The target was the TfoX N-terminal domain-containing protein from Acidihalobacter.

Target sequence: MAKPHPDSEFVAYVLELMQPLGPVRARRMFGGHGLFLDDRMFALIVHGTLYLKTDDQNRKAFERHGLPPFSYTARNRVVSIAYHQAPEDSLEDADAMRAWAQSARAASLRAAR

Starting minibinder: QLSRSKKELIQQFKQLLIMLAAMPSEEAEKAYEEAAKKYKNVEDMTEEQLEKLVDELFKFIEKLQ

A model of the two together, with the target as the first chain:
Amino acid sequence: MAKPHPDSEFVAYVLELMQPLGPVRARRMFGGHGLFLDDRMFALIVHGTLYLKTDDQNRKAFERHGLPPFSYTARNRVVSIAYHQAPEDSLEDADAMRAWAQSARAASLRAAR
Amino acid sequence: QLSRSKKELIQQFKQLLIMLAAMPSEEAEKAYEEAAKKYKNVEDMTEEQLEKLVDELFKFIEKLQ
Repeated sequence: MAKPHPDSEFVAYVLELMQPLGPVRARRMFGGHGLFLDDRMFALIVHGTLYLKTDDQNRKAFERHGLPPFSYTARNRVVSIAYHQAPEDSLEDADAMRAWAQSARAASLRAAR
Repeated sequence: QLSRSKKELIQQFKQLLIMLAAMPSEEAEKAYEEAAKKYKNVEDMTEEQLEKLVDELFKFIEKLQ
């Protein structure tokens, strides 16, 4: 029997909160999970933290809440991607989750192929 | 059994793969597909091969920023 991923309970919880968006699907991706609608990724879970897709239109809302992007650091250099940590209230309130996740979904639809 | 250095390099490789998978560009998608194929043999790679691969992926992502 395969060992469950440490985040699997958190992933299930997030999917439940996101049900109002539609049939969100989680795909395991090496050390994390991507969350998809219509085969477009709009969220990422890594090490028990949810990140939501951002772009120029929604990024300021995340920045005003002090929500950092997912990043990798090597030898004083940093790269990041356009996925910002979700606010804590989105994990505690389904209406908040719907608003923040819909913002990420909209960003995913605006993204180039 | 894998060495600690090799285990750490594999984790770094995984994190960079997640970042590539999350990037919207066609260049990132192609790089992801190529690197994901190499991941299938990651346990057979030497530490030197892994270090080079991780460094190349980091620089590729950095260039796309």

Plausible as they may be, all structures and binding effects here were computed, not measured.

## Design 1: Position 18

With I18→F, predicted affinity fell below that of the starting binder, which remained the baseline. On the binder's first helix, I18 lay against target G31, L44, V46 and F70. The larger ring traded G31 for target M29, G32 and H33, so the contacts did not explain the loss.

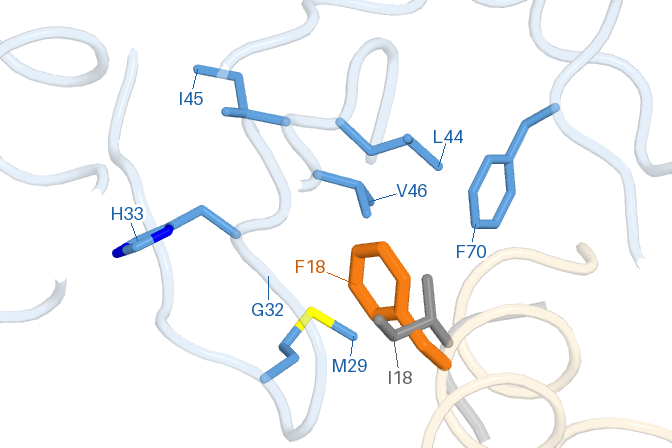
I18→F near target M29, L44, V46 and F70, with the old side chain gray, the new one orange and target residues blue. Each close-up shows one of several predicted models, with close polar atoms joined by dashes; a bond that most other predictions lack is treated as absent in the text.

## Design 2: Position 48

E48→K appeared inconsequential for predicted binding and was not kept. Neither side chain at this third-helix position had a stable contact with the target, which probably explains why reversing the charge mattered so little.

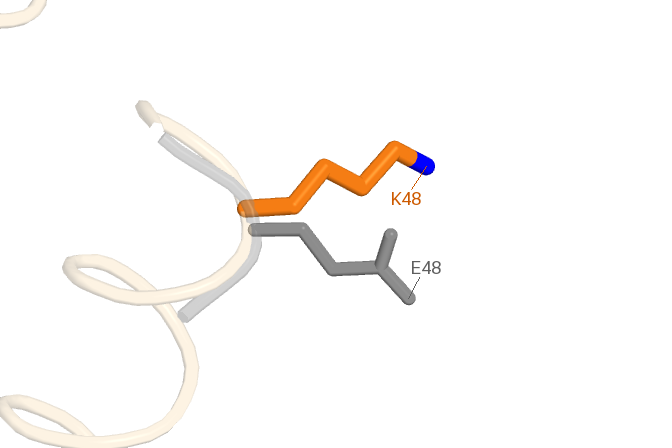
E48→K, with no target residue close enough to show.

## Design 3: Position 65

The Q65→R mutant was expected to bind less avidly than the baseline and was dropped. The binder's terminal glutamine touched target V79 and hydrogen-bonded to the backbone of target S80. Arginine kept V79 but lost the bond. It may also have been unwelcome along an edge that already carried target R75 and R77.

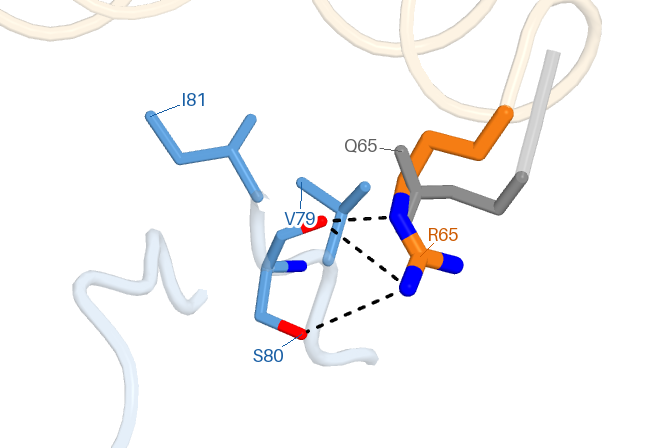
Q65→R beside target V79, S80 and I81.

## Design 4: Positions 14 and 58

With K14→R + F58→M present, the binder's modelled hold loosened, so the baseline stood. K14 had rested on target F30, which arginine only grazed. On the third helix, M58 reached the same target residues as F58: Y72, A74, R77 and V79. Meanwhile binder K59 approached the like-charged target R77, and binder L16 and M19 left target Y72. Either change could have been responsible.

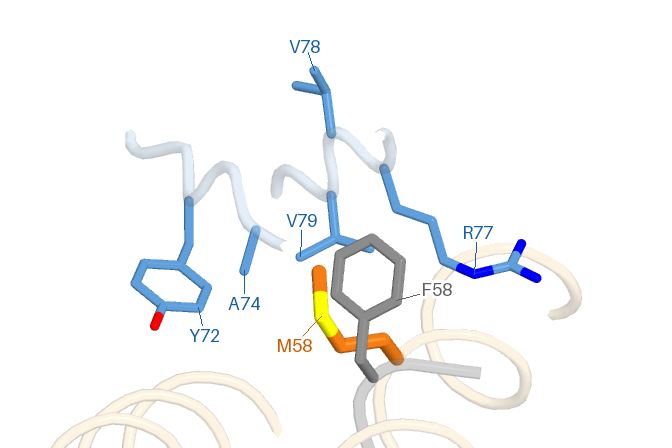
F58→M among target Y72, A74, R77 and V79.

## Design 5: Positions 18 and 58

The I18→R + F58→V variant came out as a far weaker binder in the model and was discarded. No reliable pose emerged, so the new contacts were unknown. Putting a charge on the nonpolar patch around target L44 and V46 while shrinking the side chain over target Y72 and V79 may have disturbed both areas at once.

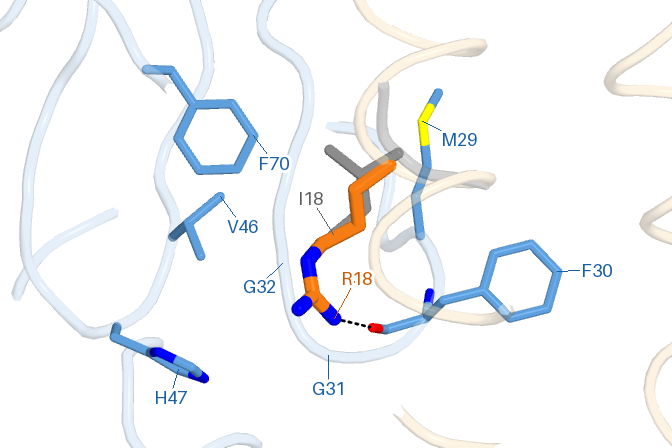
I18→R near target M29, G31, V46 and F70.

## Design 6: Position 24

With P24→D, predicted affinity rose, and this design became the baseline. The proline, in the loop after the binder's first helix, had no lasting target contact. Aspartate formed a salt bridge with target K53, plausibly gaining an attraction without giving up an existing one.

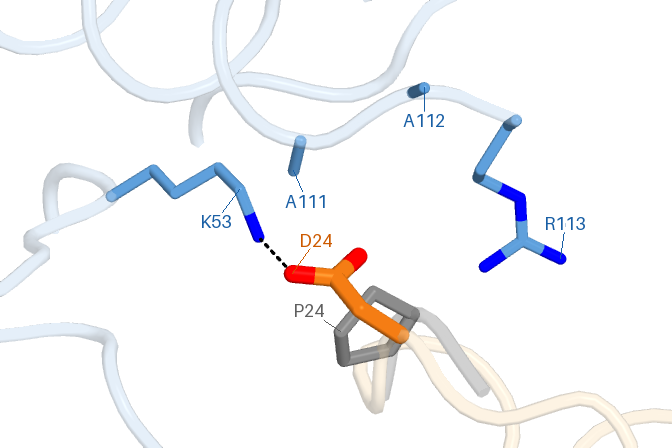
P24→D with target K53, A111 and R113.

## Design 7: Positions 8 and 29

E8→K + E29→R appeared to make no difference to computed binding, and neither was retained. Binder E8 had no persistent target contact, and E29, on the second helix, only brushed target R113. Neither replacement engaged the target, suggesting there was little to lose at either site.

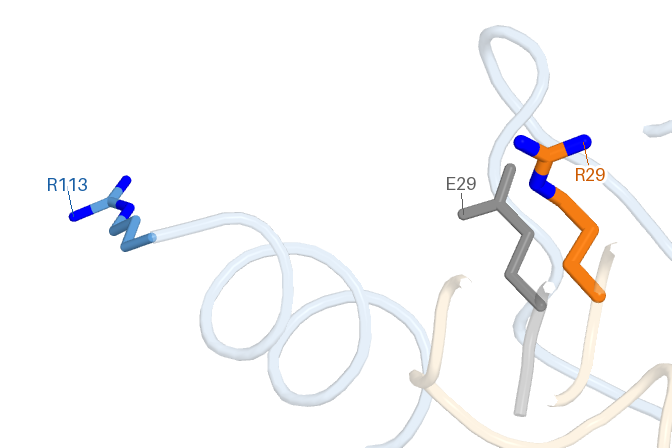
E29→R near target R113.

## Design 8: Position 18

The I18→F mutant, now carrying D24, was expected to bind less avidly than the baseline and was set aside. The ring kept isoleucine's contacts with target G31, L44 and V46 and added M29 and G32. Binder Q12 shifted from target Y72 to A74 and R75. Again, broader contact did not account for the result.

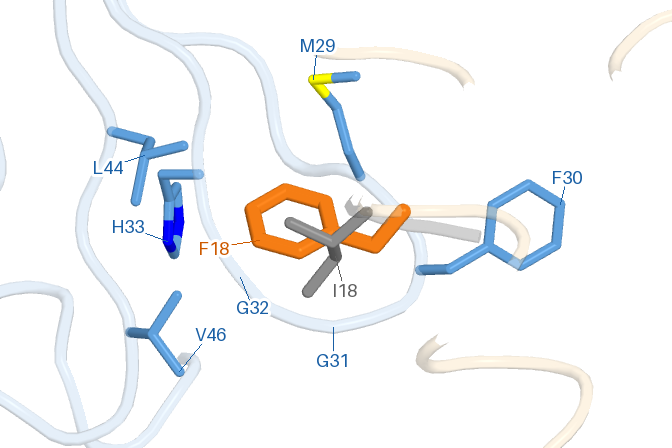
I18→F against target M29, G31, G32, L44 and V46.

## Design 9: Positions 58 and 65

With F58→A + Q65→E in place, the predicted hold stayed about the same, and the baseline was unchanged. Alanine kept only target Y72 from the ring's contacts, while E65 lost target V79 and the backbone bond to S80. However, binder E51 and D55 formed salt bridges with target R75 and R77, respectively, and binder V54 reached target Y72. These gains may have offset the losses.

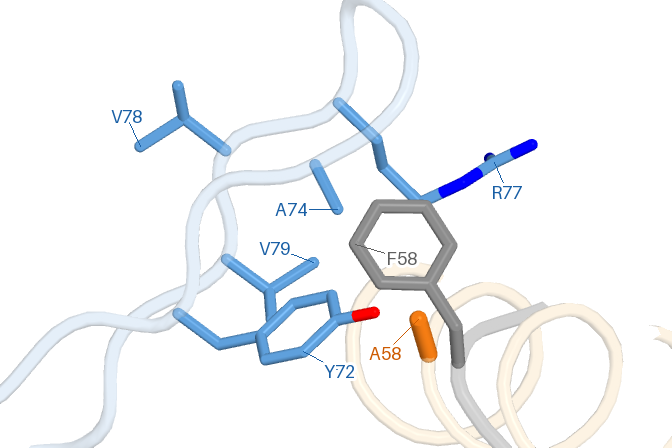
F58→A facing target Y72, A74, R77 and V79.

## Design 10: Positions 22 and 32

Modelled with the target, A22→D + Y32→I seemed a much weaker binder and went no further. Binder A22 had sat against target Y83, and binder Y32, on the second helix, against target F30. No dependable pose was found. Burying a carboxylate beside Y83 or removing an aromatic partner of F30 could each have been costly.

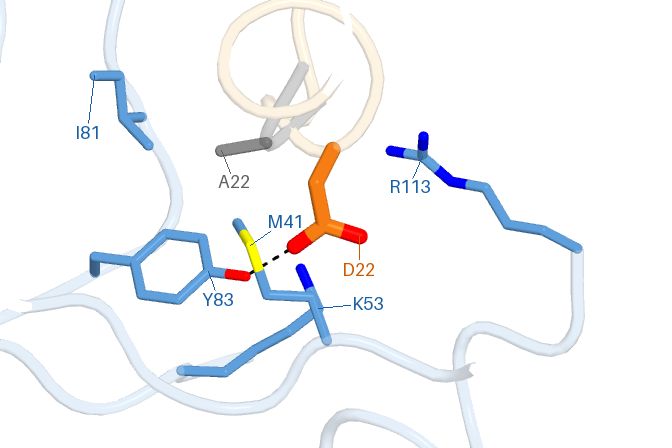
A22→D near target M41, K53, I81 and Y83.

## Design 11: Positions 16 and 29

With L16→R + E29→K, predicted affinity dropped sharply, and both were rejected. Like leucine, R16 touched target Y72, although binder Q12 lost that contact. K29 gave up the faint contact with target R113. Since a positive charge at 29 had been tolerated in design 7, suspicion fell on R16, which brought charge to an aromatic surface, but it was never tested alone.

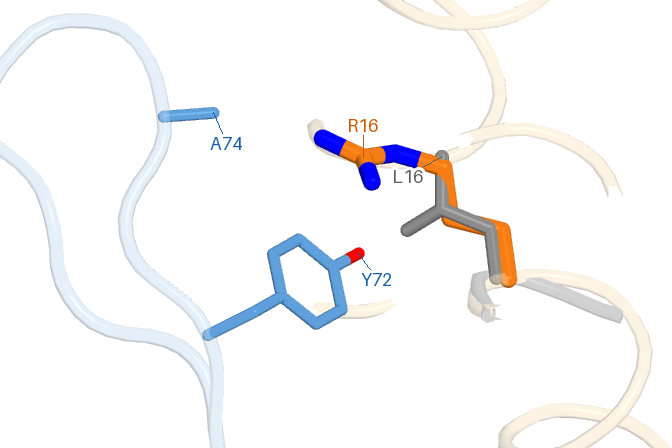
L16→R beside target Y72 and A74.

## Design 12: Positions 14 and 18

K14→Y + I18→R appeared detrimental to predicted binding and was not adopted. Y14 still leaned on target F30. R18 hydrogen-bonded to that residue's backbone and kept target V46, but lost G31 and L44. Binder Y39 also came away from target F30. A polar bond may have been poor compensation for lost nonpolar contact, though the two changes could not be separated.

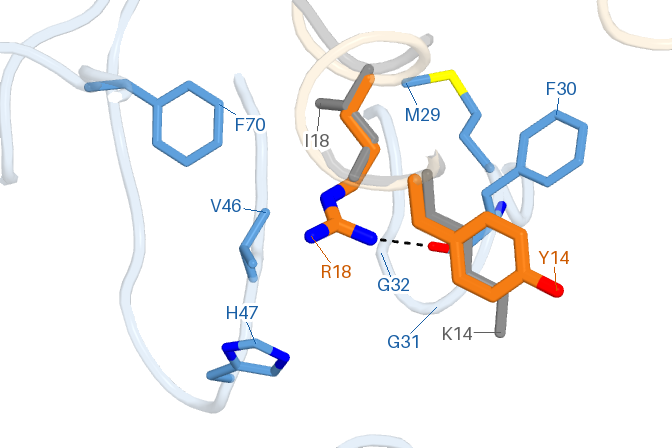
K14→Y + I18→R around target F30, G31 and V46.

## Design 13: Position 15

The Q15→M mutant was expected to bind about as well as the baseline, which stayed in place. On the first helix, glutamine touched target F70 and Y72 and hydrogen-bonded to the backbone of target S71. Methionine kept both rings and exchanged the bond for contact with target V46 and H47, apparently an even trade.

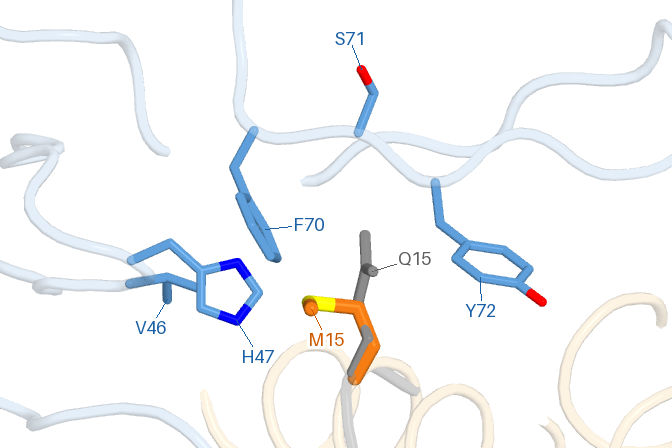
Q15→M with target V46, H47, F70, S71 and Y72.

## Design 14: Positions 15 and 18

With Q15→M + I18→F together, the modelled hold tightened, making this the new baseline. M15 lay against target G31, F70 and Y72, while F18 spread over target M29, G31, G32, H33, L44 and V46. Binder D24 also reached target A111.

Alone on the same baseline, M15 had been neutral and F18 unfavorable, so the predicted gain belonged to the pair. The residues sat about one helical turn apart, and flexible methionine may have filled in beside the ring better than glutamine could. Glycines have no side chain, so target G31 and G32 plausibly offered that ring a flat place to rest.

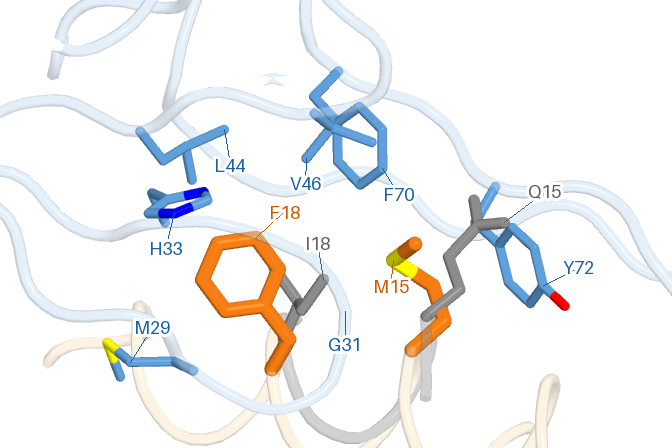
Q15→M + I18→F against target M29, G31, L44, V46, F70 and Y72.

## Design 15: Positions 18 and 22

The F18→L + A22→L variant looked far weaker in the binding prediction and was discarded. L18 touched target M29, F30 and L44 but left G31, G32, H33 and V46. L22 added target M41, L44 and I81 to alanine's Y83 contact, while binder M23 lost target I81. Losing the ring, crowding at 22, or both could have outweighed the new contacts.

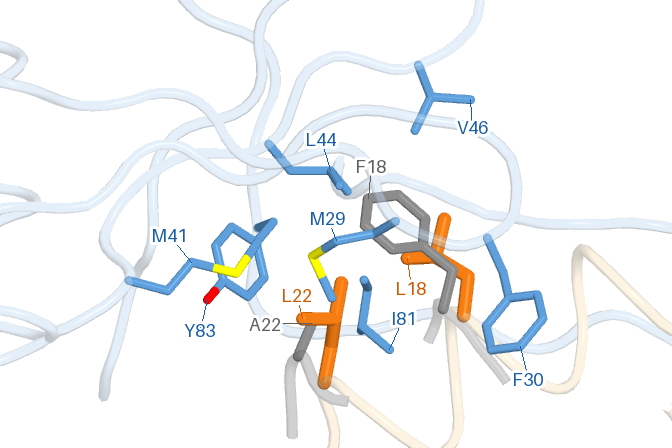
F18→L + A22→L among target M29, M41, L44, I81 and Y83.

## Design 16: Positions 18 and 19

With F18→S + M19→V, predicted affinity fell steeply, and the baseline stood. Serine replaced the ring's broad contact with a hydrogen bond to the backbone of target G31. M19 had stretched across target F70, Y72, V79, S80 and I81, whereas valine reached only V79. Shortening both neighbors probably hollowed out the middle of the interface.

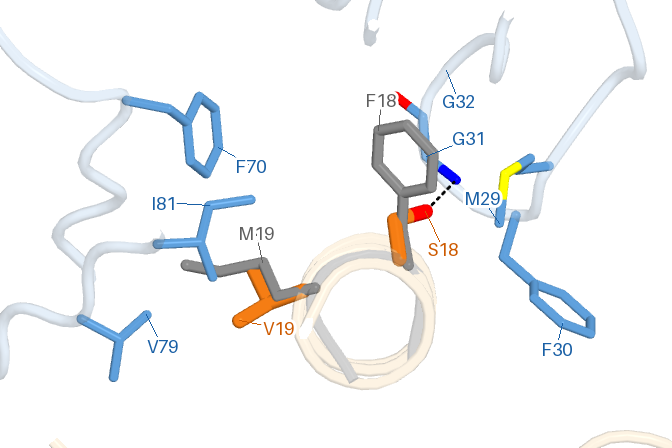
F18→S + M19→V near target G31, F70, V79 and I81.

## Design 17: Position 21

A21→Y appeared neutral for computed binding and was not carried forward. Alanine, late in the first helix, only skimmed target M29 and M41. Tyrosine settled against both and reached target F36. There seemed to be room for a ring, but the contacts did not show why it brought no gain.

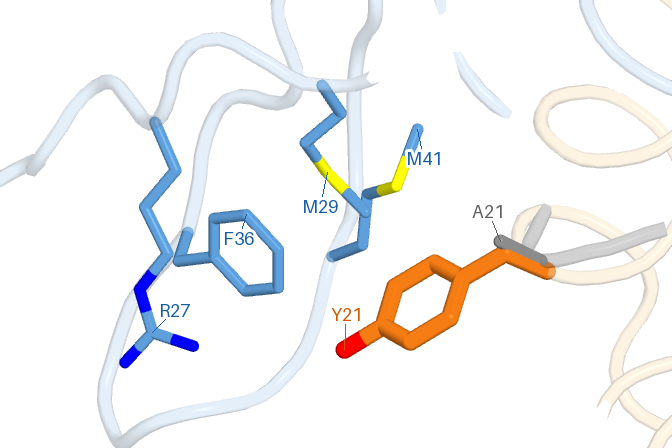
A21→Y beside target M29, F36 and M41.

## Design 18: Positions 15 and 32

The M15→I + Y32→W mutant was expected to bind less avidly than the baseline and was dropped. Isoleucine kept target Y72 but lost G31 and F70, while tryptophan preserved tyrosine's contact with target F30. The shorter, branched side chain at 15 may have partnered F18 poorly, although a cost from the bulkier W32 could not be excluded.

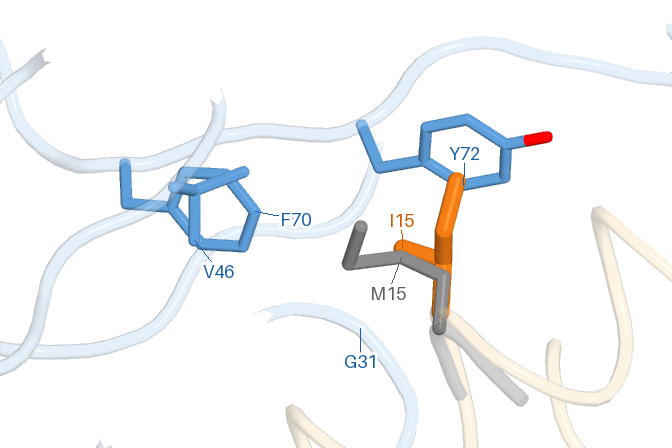
M15→I near target G31, V46, F70 and Y72.

## Design 19: Positions 18 and 51

With F18→V + E51→L present, the predicted hold loosened, and neither was kept. Valine retained only target G31 and L44 from the ring's footprint. On the third helix, E51 had formed a salt bridge with target R75, whereas leucine made no lasting contact. Both losses plausibly contributed.

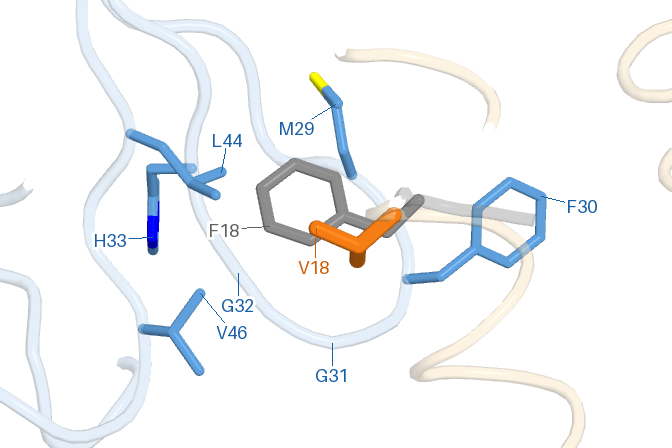
F18→V facing target M29, G31, G32, L44 and V46.

## Overall result and design advice

Design 14 was the best overall, carrying Q15→M + I18→F + P24→D, and was predicted to bind better than the starting binder.

Final sequence: QLSRSKKELIQQFKMLLFMLAAMDSEEAEKAYEEAAKKYKNVEDMTEEQLEKLVDELFKFIEKLQ

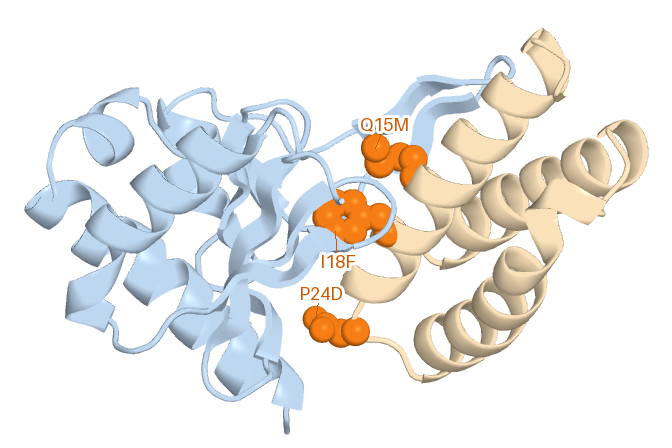
The final complex, with the target pale blue, the binder pale orange and the side chains at 15, 18 and 24 as orange spheres.

The predictions favored a nonpolar center on the binder's first helix: an aromatic ring at 18 over target G31, G32, L44 and V46, paired with a long, flexible methionine at 15. Without that partner, isoleucine did better than phenylalanine at 18. Binder M19 spanned target F70 to I81, small A22 met target Y83, and binder K14, L17, Y32 and Y39 surrounded target F30, though none of these was tested alone.

Around that center, the models favored acidic side chains facing the target's basic ones. The clearest case was binder D24 with target K53, while binder E51 and D55 met target R75 and binder E62 met target R77. Binder F58 covered target Y72 and V79 but proved replaceable in one pairing. Position 21 tolerated bulk, and 8, 29 and 48 could tolerate charge reversal, all without predicted benefit.

The predictions argued against arginine at 65 and, from combined changes only, against charge at 16, 18 or 22 and against shrinking F18 or M19. Extra contacts alone were an unreliable guide, and neighboring positions were best judged together.